# Minibinder mutants against a pyridoxamine 5'-phosphate oxidase N-terminal domain-containing protein

The target is a bacterial pyridoxamine 5'-phosphate oxidase N-terminal domain-containing protein.

Target sequence: MKDIRELKARLATLFAEQYFAVLATRSTDRIHTTLVAFAAADDLKTLFVCTPRATRKYSNLKLNPSVSLLVHNSANMATDIRQAMAVTISGDAAEVPENRLEGARRVYLGKQPHMSDFVRSPNTAIIEVAVRRYDVVAHFQDVTILEIREDRIVAP

Starting binder: SKEAKEAFMIIKELRKGDADPTFVVYYLEGLLKRVKAEGDSPENREAIKQLKASIAYYKSLQN

Modelled complex:
């Protein structure tokens, strides 16, 4: 599985079929994980997450923008060991600036259409994650890496 | 229905995770509107019942 086009297609399929990710953020001395709803941009270079501002994850990412997300299609069954796919996404999180908010909302609501009230709340922040790297695990321990370098997705 | 089956799955997944209660209430209320819009059926009535119970639970956790 070293064809970048095939890997991108598999990532796009996984992101189209899954609605939640585990988000890891860091404070000064602790790591925090939480379940979030996400949307991936079509180019696979950005993911979007929305969060209430009054949360640990929001405070953490403002101090330490380096984040990790886990997306998987496992049903936690024995057959998943050889057939499931999991992706760790490493990237840098930032609140979407005002001039890009409309575009970010459109992408997020395209994936999560029932969340319009949440997205429109002034107490909700829209976060863009600039992806640095995908670690793809499939077929039991088959690990493949995709990186974003100079605005290009490459296999190192 | 499709919406009802999706609601059952999502309630189960959210119970497994550590999600912010305010986010969960918004998520489940959005699903509730969608299930109600599909019309009346035994499956949709059960989904509405479970969604309402889950929403009440997560509202009790809000700060």
């Amino acid at each position: 599985m070293k064809d970048i086009r095939e890997l991108k297609a598999r990532l796009a399929t996984l992101f189209a079929e899954q609605y939640f990710a585990v988000l890891a953020t860091r404070s000064t001395d602790r790591i925090h994980t939480t379940l979030v709803a996400f949307a991936a941009a079509d180019d696979l270079k950005t993911l979007f997450v929305c969060t209430p501002r009054a949360t640990r994850k929001y405070s953490n990412l403002k101090l330490n923008p380096s984040v990790s997300l886990l997306v998987h299609n496992s049903a936690n069954m024995a057959t998943d060991i050889r057939q499931a796919m999991a992706v760790t996404i490493s990237g840098d999180a930032a609140e979407v600036p005002e001039n890009r908010l409309e575009g970010a909302r459109r992408v997020y609501l395209g994936k999560q259409p029932h969340m319009s009230d949440f997205v429109r709340s002034p107490n909700t922040a829209i976060i863009e994650v600039a992806v640095r790297r995908y670690d793809v695990v499939a077929h039991f321990q088959d690990v493949t890496i995709l990186e974003i370098r100079e605005d290009r997705i490459v296999a190192p | 229905s499709k919406e009802a089956k999706e609601a059952f799955m999502i309630i189960k997944e959210l119970r497994k995770g550590d999600a912010d209660p305010t986010f969960v209430v918004y998520y489940l209320e959005g699903l509730l509107k969608r299930v109600k819009a599909e019309g009346d059926s035994p499956e949709n009535r059960e989904a509405i019942k479970q969604l309402k119970a889950s929403i009440a639970y997560y509202k009790s956790l809000q700060n």

Every structure and binding outcome described here is a computational prediction, not a measurement.

## 1. I10W and T22L

In the starting binder, our first reference, I10 in helix 1 rests against target F20, and T22 in helix 2 against target P52. Are I10W and T22L together predicted to make the binder stick better?

No, predicted binding is far worse. The mutant has no reliable placement on the target. Either larger side chain might crowd the interface, but their effects cannot be separated.

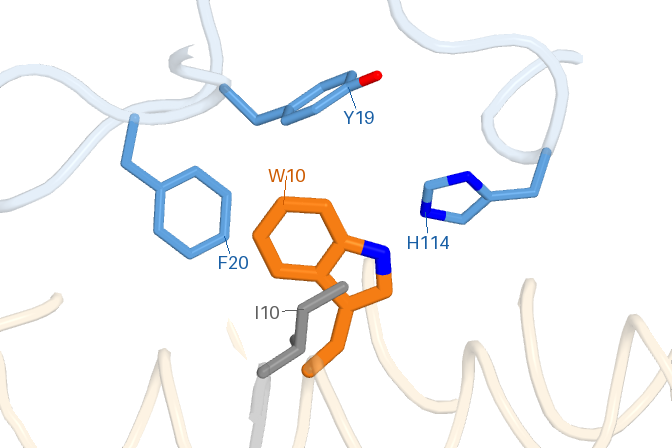
I10W near target Y19, F20 and H114, with the old side chain gray, the new one orange and target residues blue. Throughout, dashed lines are the polar contacts of just the one model drawn; only those that persist from model to model count as bonds in the text.

## 2. D20L

Binder D20, in the loop between the helices, touches target T55. Say we introduce D20L: gain, loss or no real change in predicted binding?

A large predicted loss. No dependable bound structure emerges. A small polar residue may suit this spot beside a threonine, or aspartate may help shape the turn into helix 2.

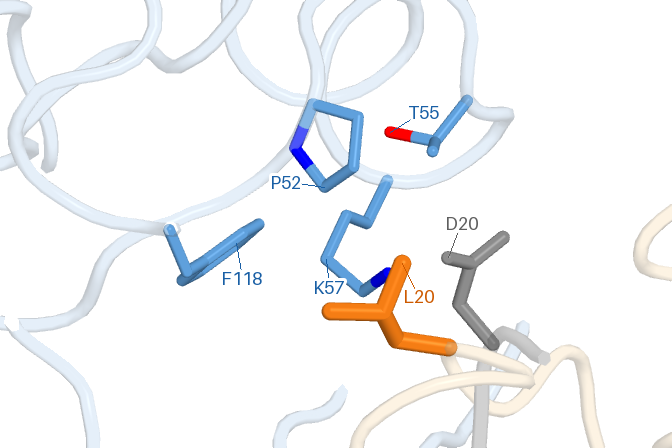
D20L with target P52, T55, K57 and F118.

## 3. A19L

Binder loop residue A19 only grazes target strand residues T34 and L35. Is A19L worth synthesizing if the goal is tighter binding?

No, it is expected to bind far worse. The modelled complex is too uncertain to read contacts from. The neighboring binder backbone hydrogen-bonds to this strand, so there may be little room for leucine.

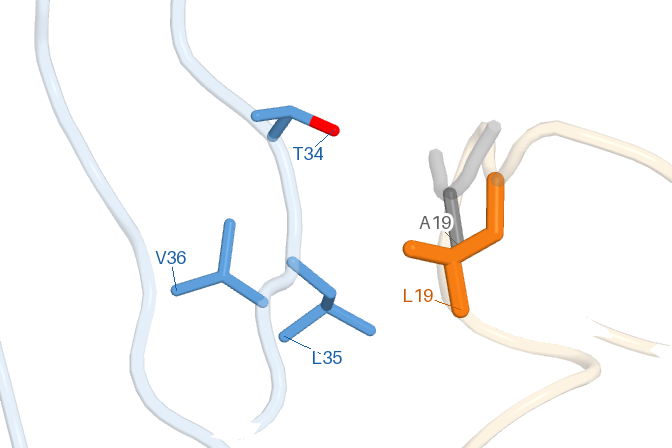
A19L beside target T34, L35 and V36.

## 4. F23V

F23, in binder helix 2, sits among target F20, A37, M115 and F118. Is predicted binding gained or reduced with F23V?

Greatly reduced. The mutant finds no convincing docking position. Valine is probably too short to reach across this patch, and its branched shape is less favorable in a helix.

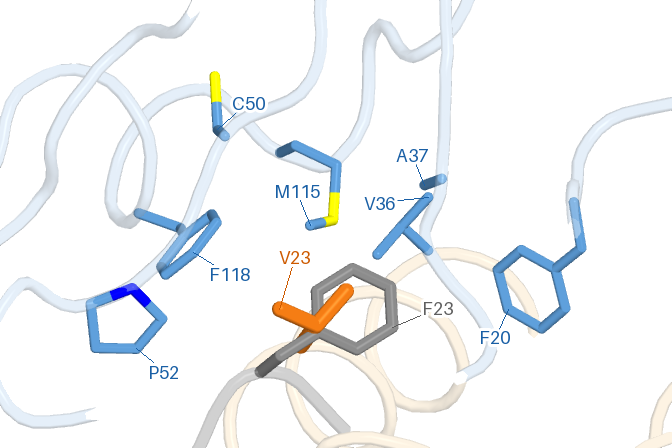
F23V among target F20, A37, P52, M115 and F118.

## 5. Y26Q

Y26, in binder helix 2, lies against D117 and F118 on a target helix. Does Y26Q improve the binder's predicted grip?

No, it makes computed binding far worse. No trustworthy pose remains. Glutamine can form hydrogen bonds, but it lacks the broad ring that probably makes tyrosine a good partner for target F118.

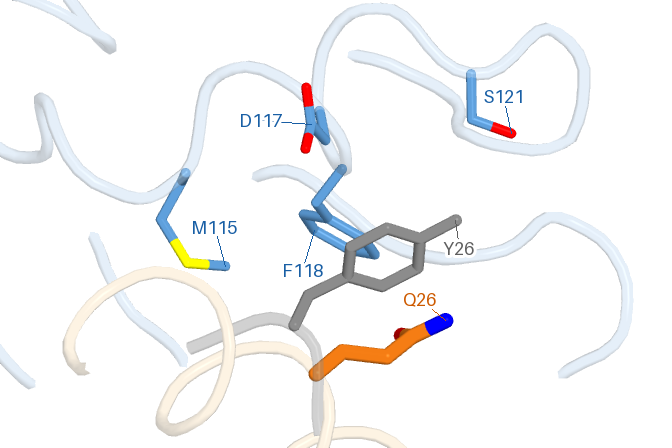
Y26Q with target M115, D117, F118 and S121.

## 6. D18Y and Y27M

Binder loop residue D18 makes backbone hydrogen bonds with target T34 and L35. Binder Y27, in helix 2, contacts target F20, A37, H114 and M115 and hydrogen-bonds to Q112. Suppose we make D18Y and Y27M: gain, loss or no real change?

A predicted gain, and this mutant becomes the reference. Y18 keeps the backbone bonds and adds packing against target H32. M27 retains target F20, H114 and M115 but gives up A37 and Q112. Elsewhere, binder E6 and I10 reach target Y19, and binder F23 reaches target P52. The added ring or the flexible methionine may let the binder settle better, though neither mutation can be credited alone.

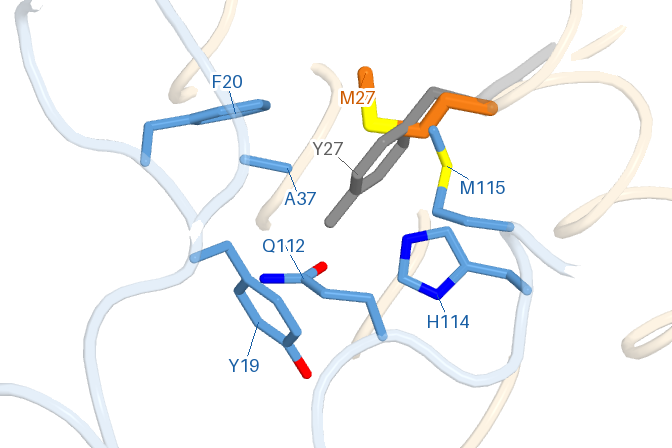
Y27M with target F20, A37, Q112, H114 and M115.

## 7. F23E

In helix 2 of the reference, F23 contacts target F20, V36, A37, P52, M115 and F118. Is F23E worth making for tighter binding?

Yes, likely so: predicted binding improves, and F23E joins the reference. E23 keeps only the packing with target P52 and F118 but forms a salt bridge with target K57. That charge pair, which valine could not offer, plausibly outweighs the lost hydrophobic contacts.

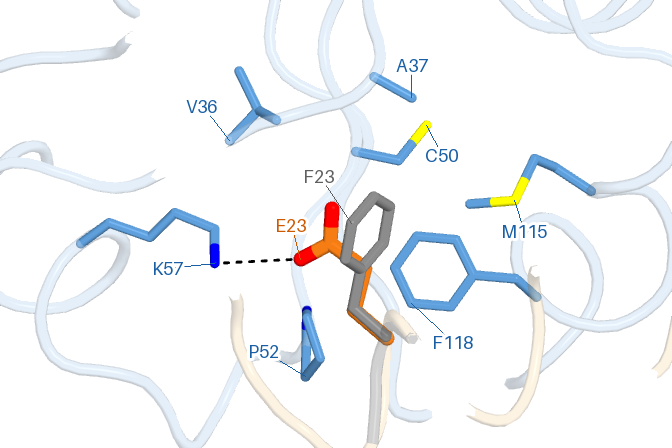
F23E with target V36, A37, P52, K57, M115 and F118.

## 8. Y18P

Binder loop residue Y18 leans on target H32 and makes backbone hydrogen bonds with target T34 and L35. Does Y18P raise or lower predicted binding?

Neither; it is about unchanged, and the reference keeps Y18. Proline loses the H32 contact but preserves both backbone bonds, while binder I10 picks up target H114. This suggests that the backbone pairing matters more here than the aromatic ring.

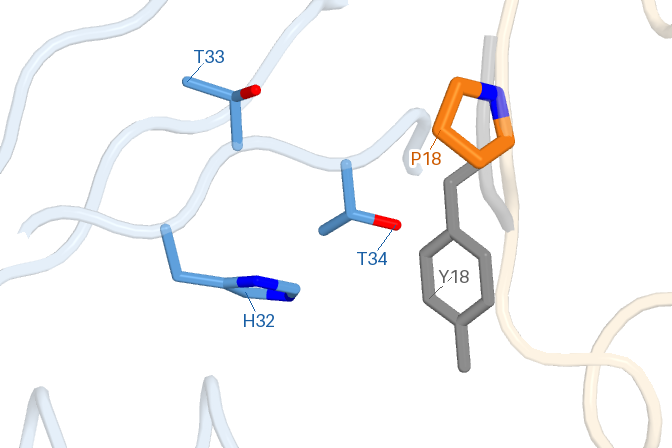
Y18P beside target H32, T33 and T34.

## 9. M27E

M27, in binder helix 2, now nestles against target F20 and M115. Is M27E expected to make the binder hold on better?

No, predicted binding is worse. E27 keeps both contacts and also touches and hydrogen-bonds to target H114. The cost of putting a charge beside hydrophobic residues, with no salt bridge to compensate, probably exceeds what the new bond returns.

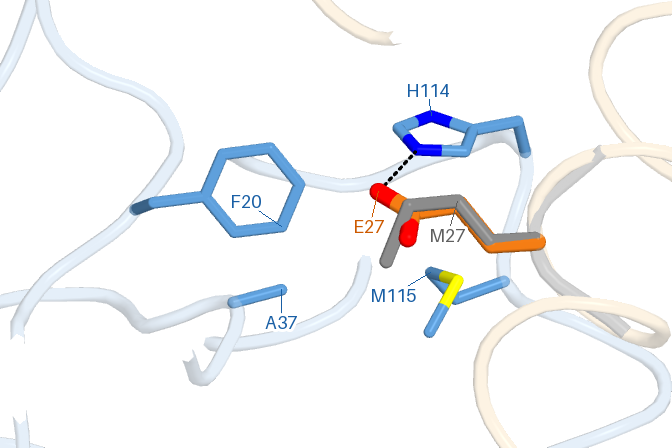
M27E with target F20, A37, H114 and M115.

## 10. G17V

G17, in the binder loop, makes only glancing contact with target L35. Say we build G17V: does predicted binding rise, fall or hold steady?

It falls sharply. V17 does pack against target L35, so the contacts do not explain the loss. Glycine may permit a loop conformation that is strained with valine.

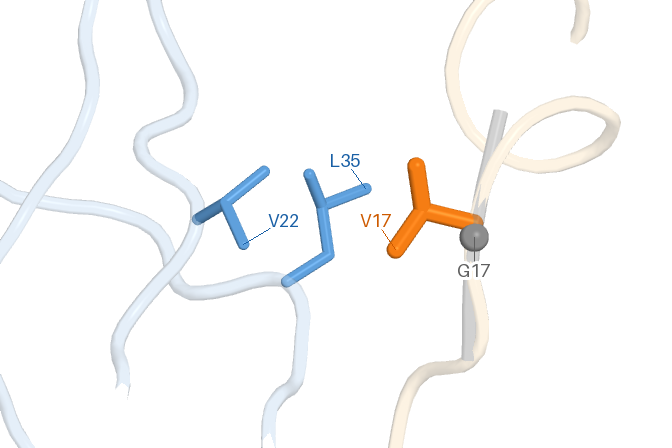
G17V near target V22 and L35.

## 11. L14F

L14, in binder helix 1, presses against target F20. Would L14F merit synthesis as a route to tighter binding?

No, it is predicted to bind far worse. F14 still touches target F20, and the contacts offer no clear cause. The larger, rigid ring may fit poorly in a space that suits leucine.

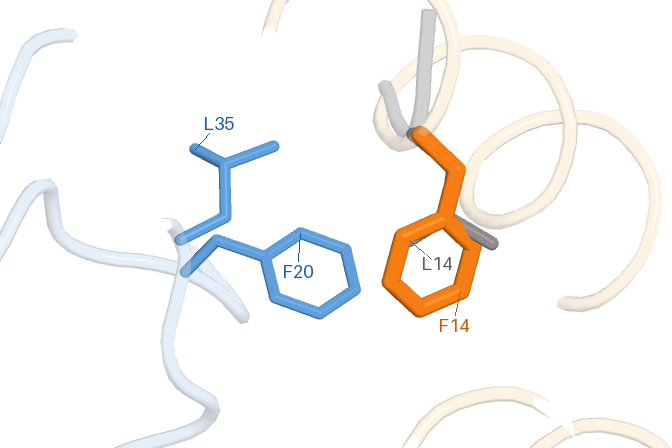
L14F with target F20 and L35.

## 12. D20P

Binder loop residue D20 still rests on target T55. Is modelled binding strengthened or weakened by D20P?

Greatly weakened. P20 only brushes target T34, L35 and K57, and binder Y18 loses target H32. Binder I10 gains target H114, and binder E13 gains packing and a hydrogen bond with target Y19, but these do not compensate. Since leucine also fares badly, aspartate's polar side chain may be what holds the loop in place.

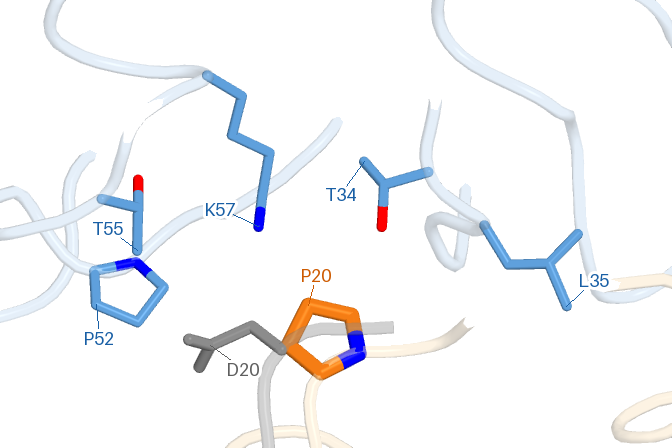
D20P with target T34, L35, P52, T55 and K57.

## 13. Y26K

Y26, in binder helix 2, covers target D117 and F118. Does Y26K give the binder a better predicted hold?

No, computed binding is far worse. The binder adopts a different pose, in which K26 has no stable target contact, even with the acidic D117. Together with Y26Q, this points to a need for ring packing that a flexible polar chain cannot meet.

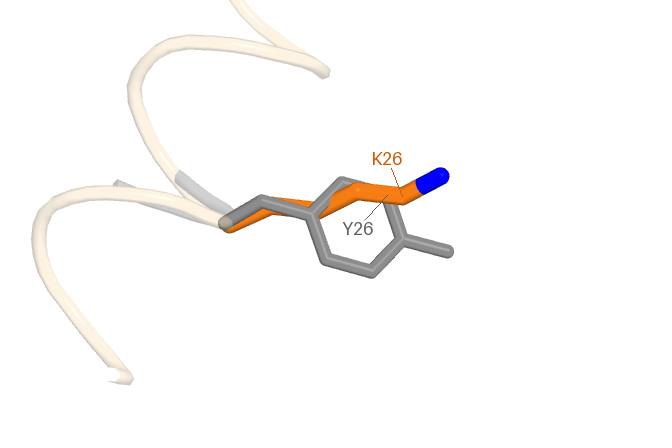
Y26K with the old binder laid onto the new pose and no target residue near enough to draw.

## 14. E6V

E6, in binder helix 1, touches and hydrogen-bonds to target loop residue Y19. If we engineer in E6V, should we expect a gain, a loss or no real change?

A gain in predicted binding, so E6V enters the reference. V6 loses the hydrogen bond but stays against target Y19, and binder I10 gains target H114. A compact nonpolar side chain probably suits the tyrosine ring better than a charged one that must shed water.

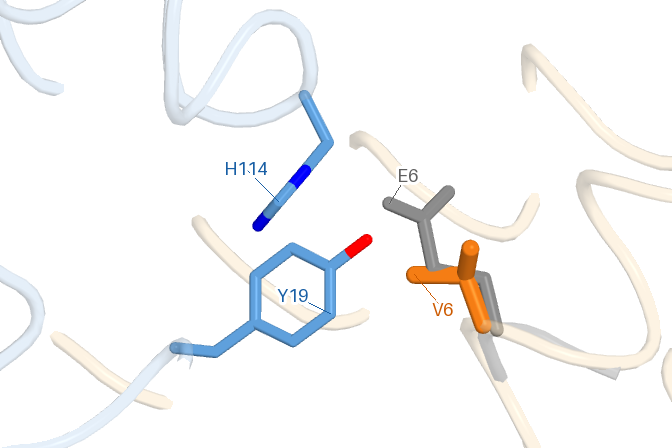
E6V with target Y19 and H114.

## 15. K16T and E23W

Binder K16, in helix 1, skims target L35, H72 and S74. Binder E23, in helix 2, contacts target P52 and F118 and pairs with K57. Is a mutant with K16T and E23W worth synthesizing?

No, it is expected to bind worse. T16 only grazes target L35. W23 lies against target F20, L35, V36 and F118, but the salt bridge is gone, and binder Y18 loses its packing with target H32 and T34. Binder M27 gains target H114. The missing charge pair and a disturbed loop are plausible causes, though either mutation could contribute.

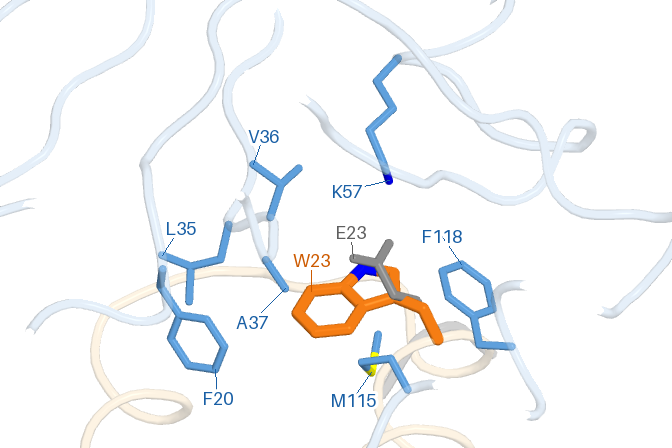
E23W with target F20, L35, V36, K57 and F118.

## 16. R34W

R34, in binder helix 2, lies along target loop residues P113 and H114. Is predicted binding gained or reduced with R34W?

Reduced. W34 keeps target P113 but loses H114. Arginine's long, flexible chain may follow this loop better than a rigid indole ring can.

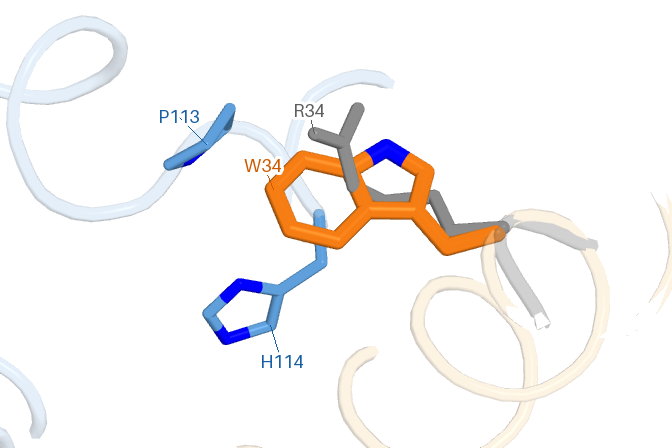
R34W beside target P113 and H114.

## 17. I10V and Y18D

Binder I10, in helix 1, touches target Y19, F20 and H114. Binder loop residue Y18 lies against target H32 and T34, with backbone bonds to T34 and L35. Are I10V and Y18D together predicted to tighten binding?

No, predicted binding worsens, and the reference stands. The pose shifts, leaving V10 against target F20 and L35. D18 trades the backbone bonds for a hydrogen bond to target H32 and a salt bridge with target R56. Helix 1 makes some new contacts, but binder V6 and M9 lose target Y19, and binder E13 loses target F20. The new arrangement seems a poorer fit, although neither mutation can be singled out.

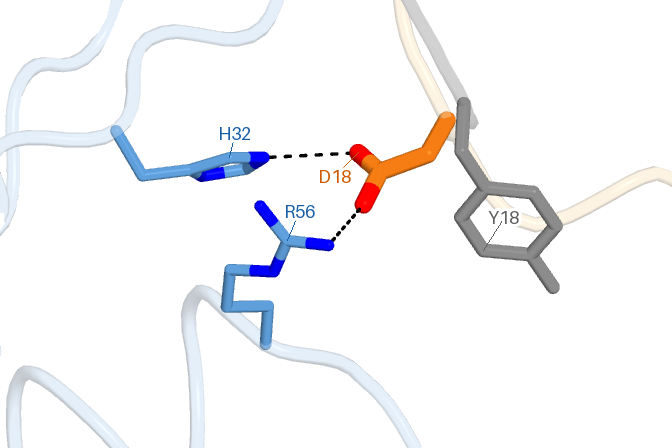
Y18D near target H32 and R56, with the old binder laid onto the new pose.

## The final design and what the target favors

The best design in the series is mutant 14, which carries E6V, D18Y, F23E and Y27M. It is predicted to bind far better than the starting binder, and its interface is modelled with confidence.

Final binder: SKEAKVAFMIIKELRKGYADPTEVVYMLEGLLKRVKAEGDSPENREAIKQLKASIAYYKSLQN

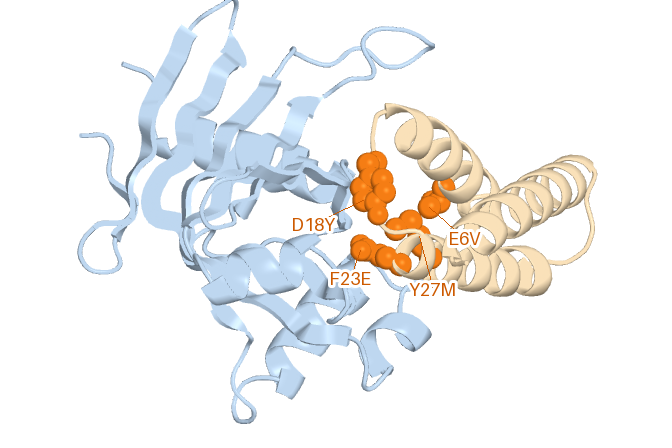
The whole final complex, with the target pale blue, the binder pale orange and the side chains that differ from the start as orange spheres.

On binder helix 1, the predictions favor nonaromatic, hydrophobic side chains facing target Y19 and F20. V6, I10 and L14 fill this role, with M9 and E13 adding contact. Larger rings look best avoided: phenylalanine at position 14 fares badly, as does the double mutant with tryptophan at 10.

In the binder loop, they favor keeping the backbone bonds from position 18 to target T34 and L35, which tyrosine and proline support about equally well. The surrounding binder residues are less forgiving. G17 and A19 are best kept small, and D20 tolerates neither leucine nor proline.

On binder helix 2, they favor glutamate at 23 to pair with target K57, tyrosine at 26 against target D117 and F118, and an uncharged, hydrophobic residue such as methionine at 27 against target F20 and M115. Binder L31 and the flexible R34 cover target H114, while binder K33 pairs with target D117. The predictions argue against valine at 23, flexible polar replacements at 26, an acid at 27 and tryptophan at 34.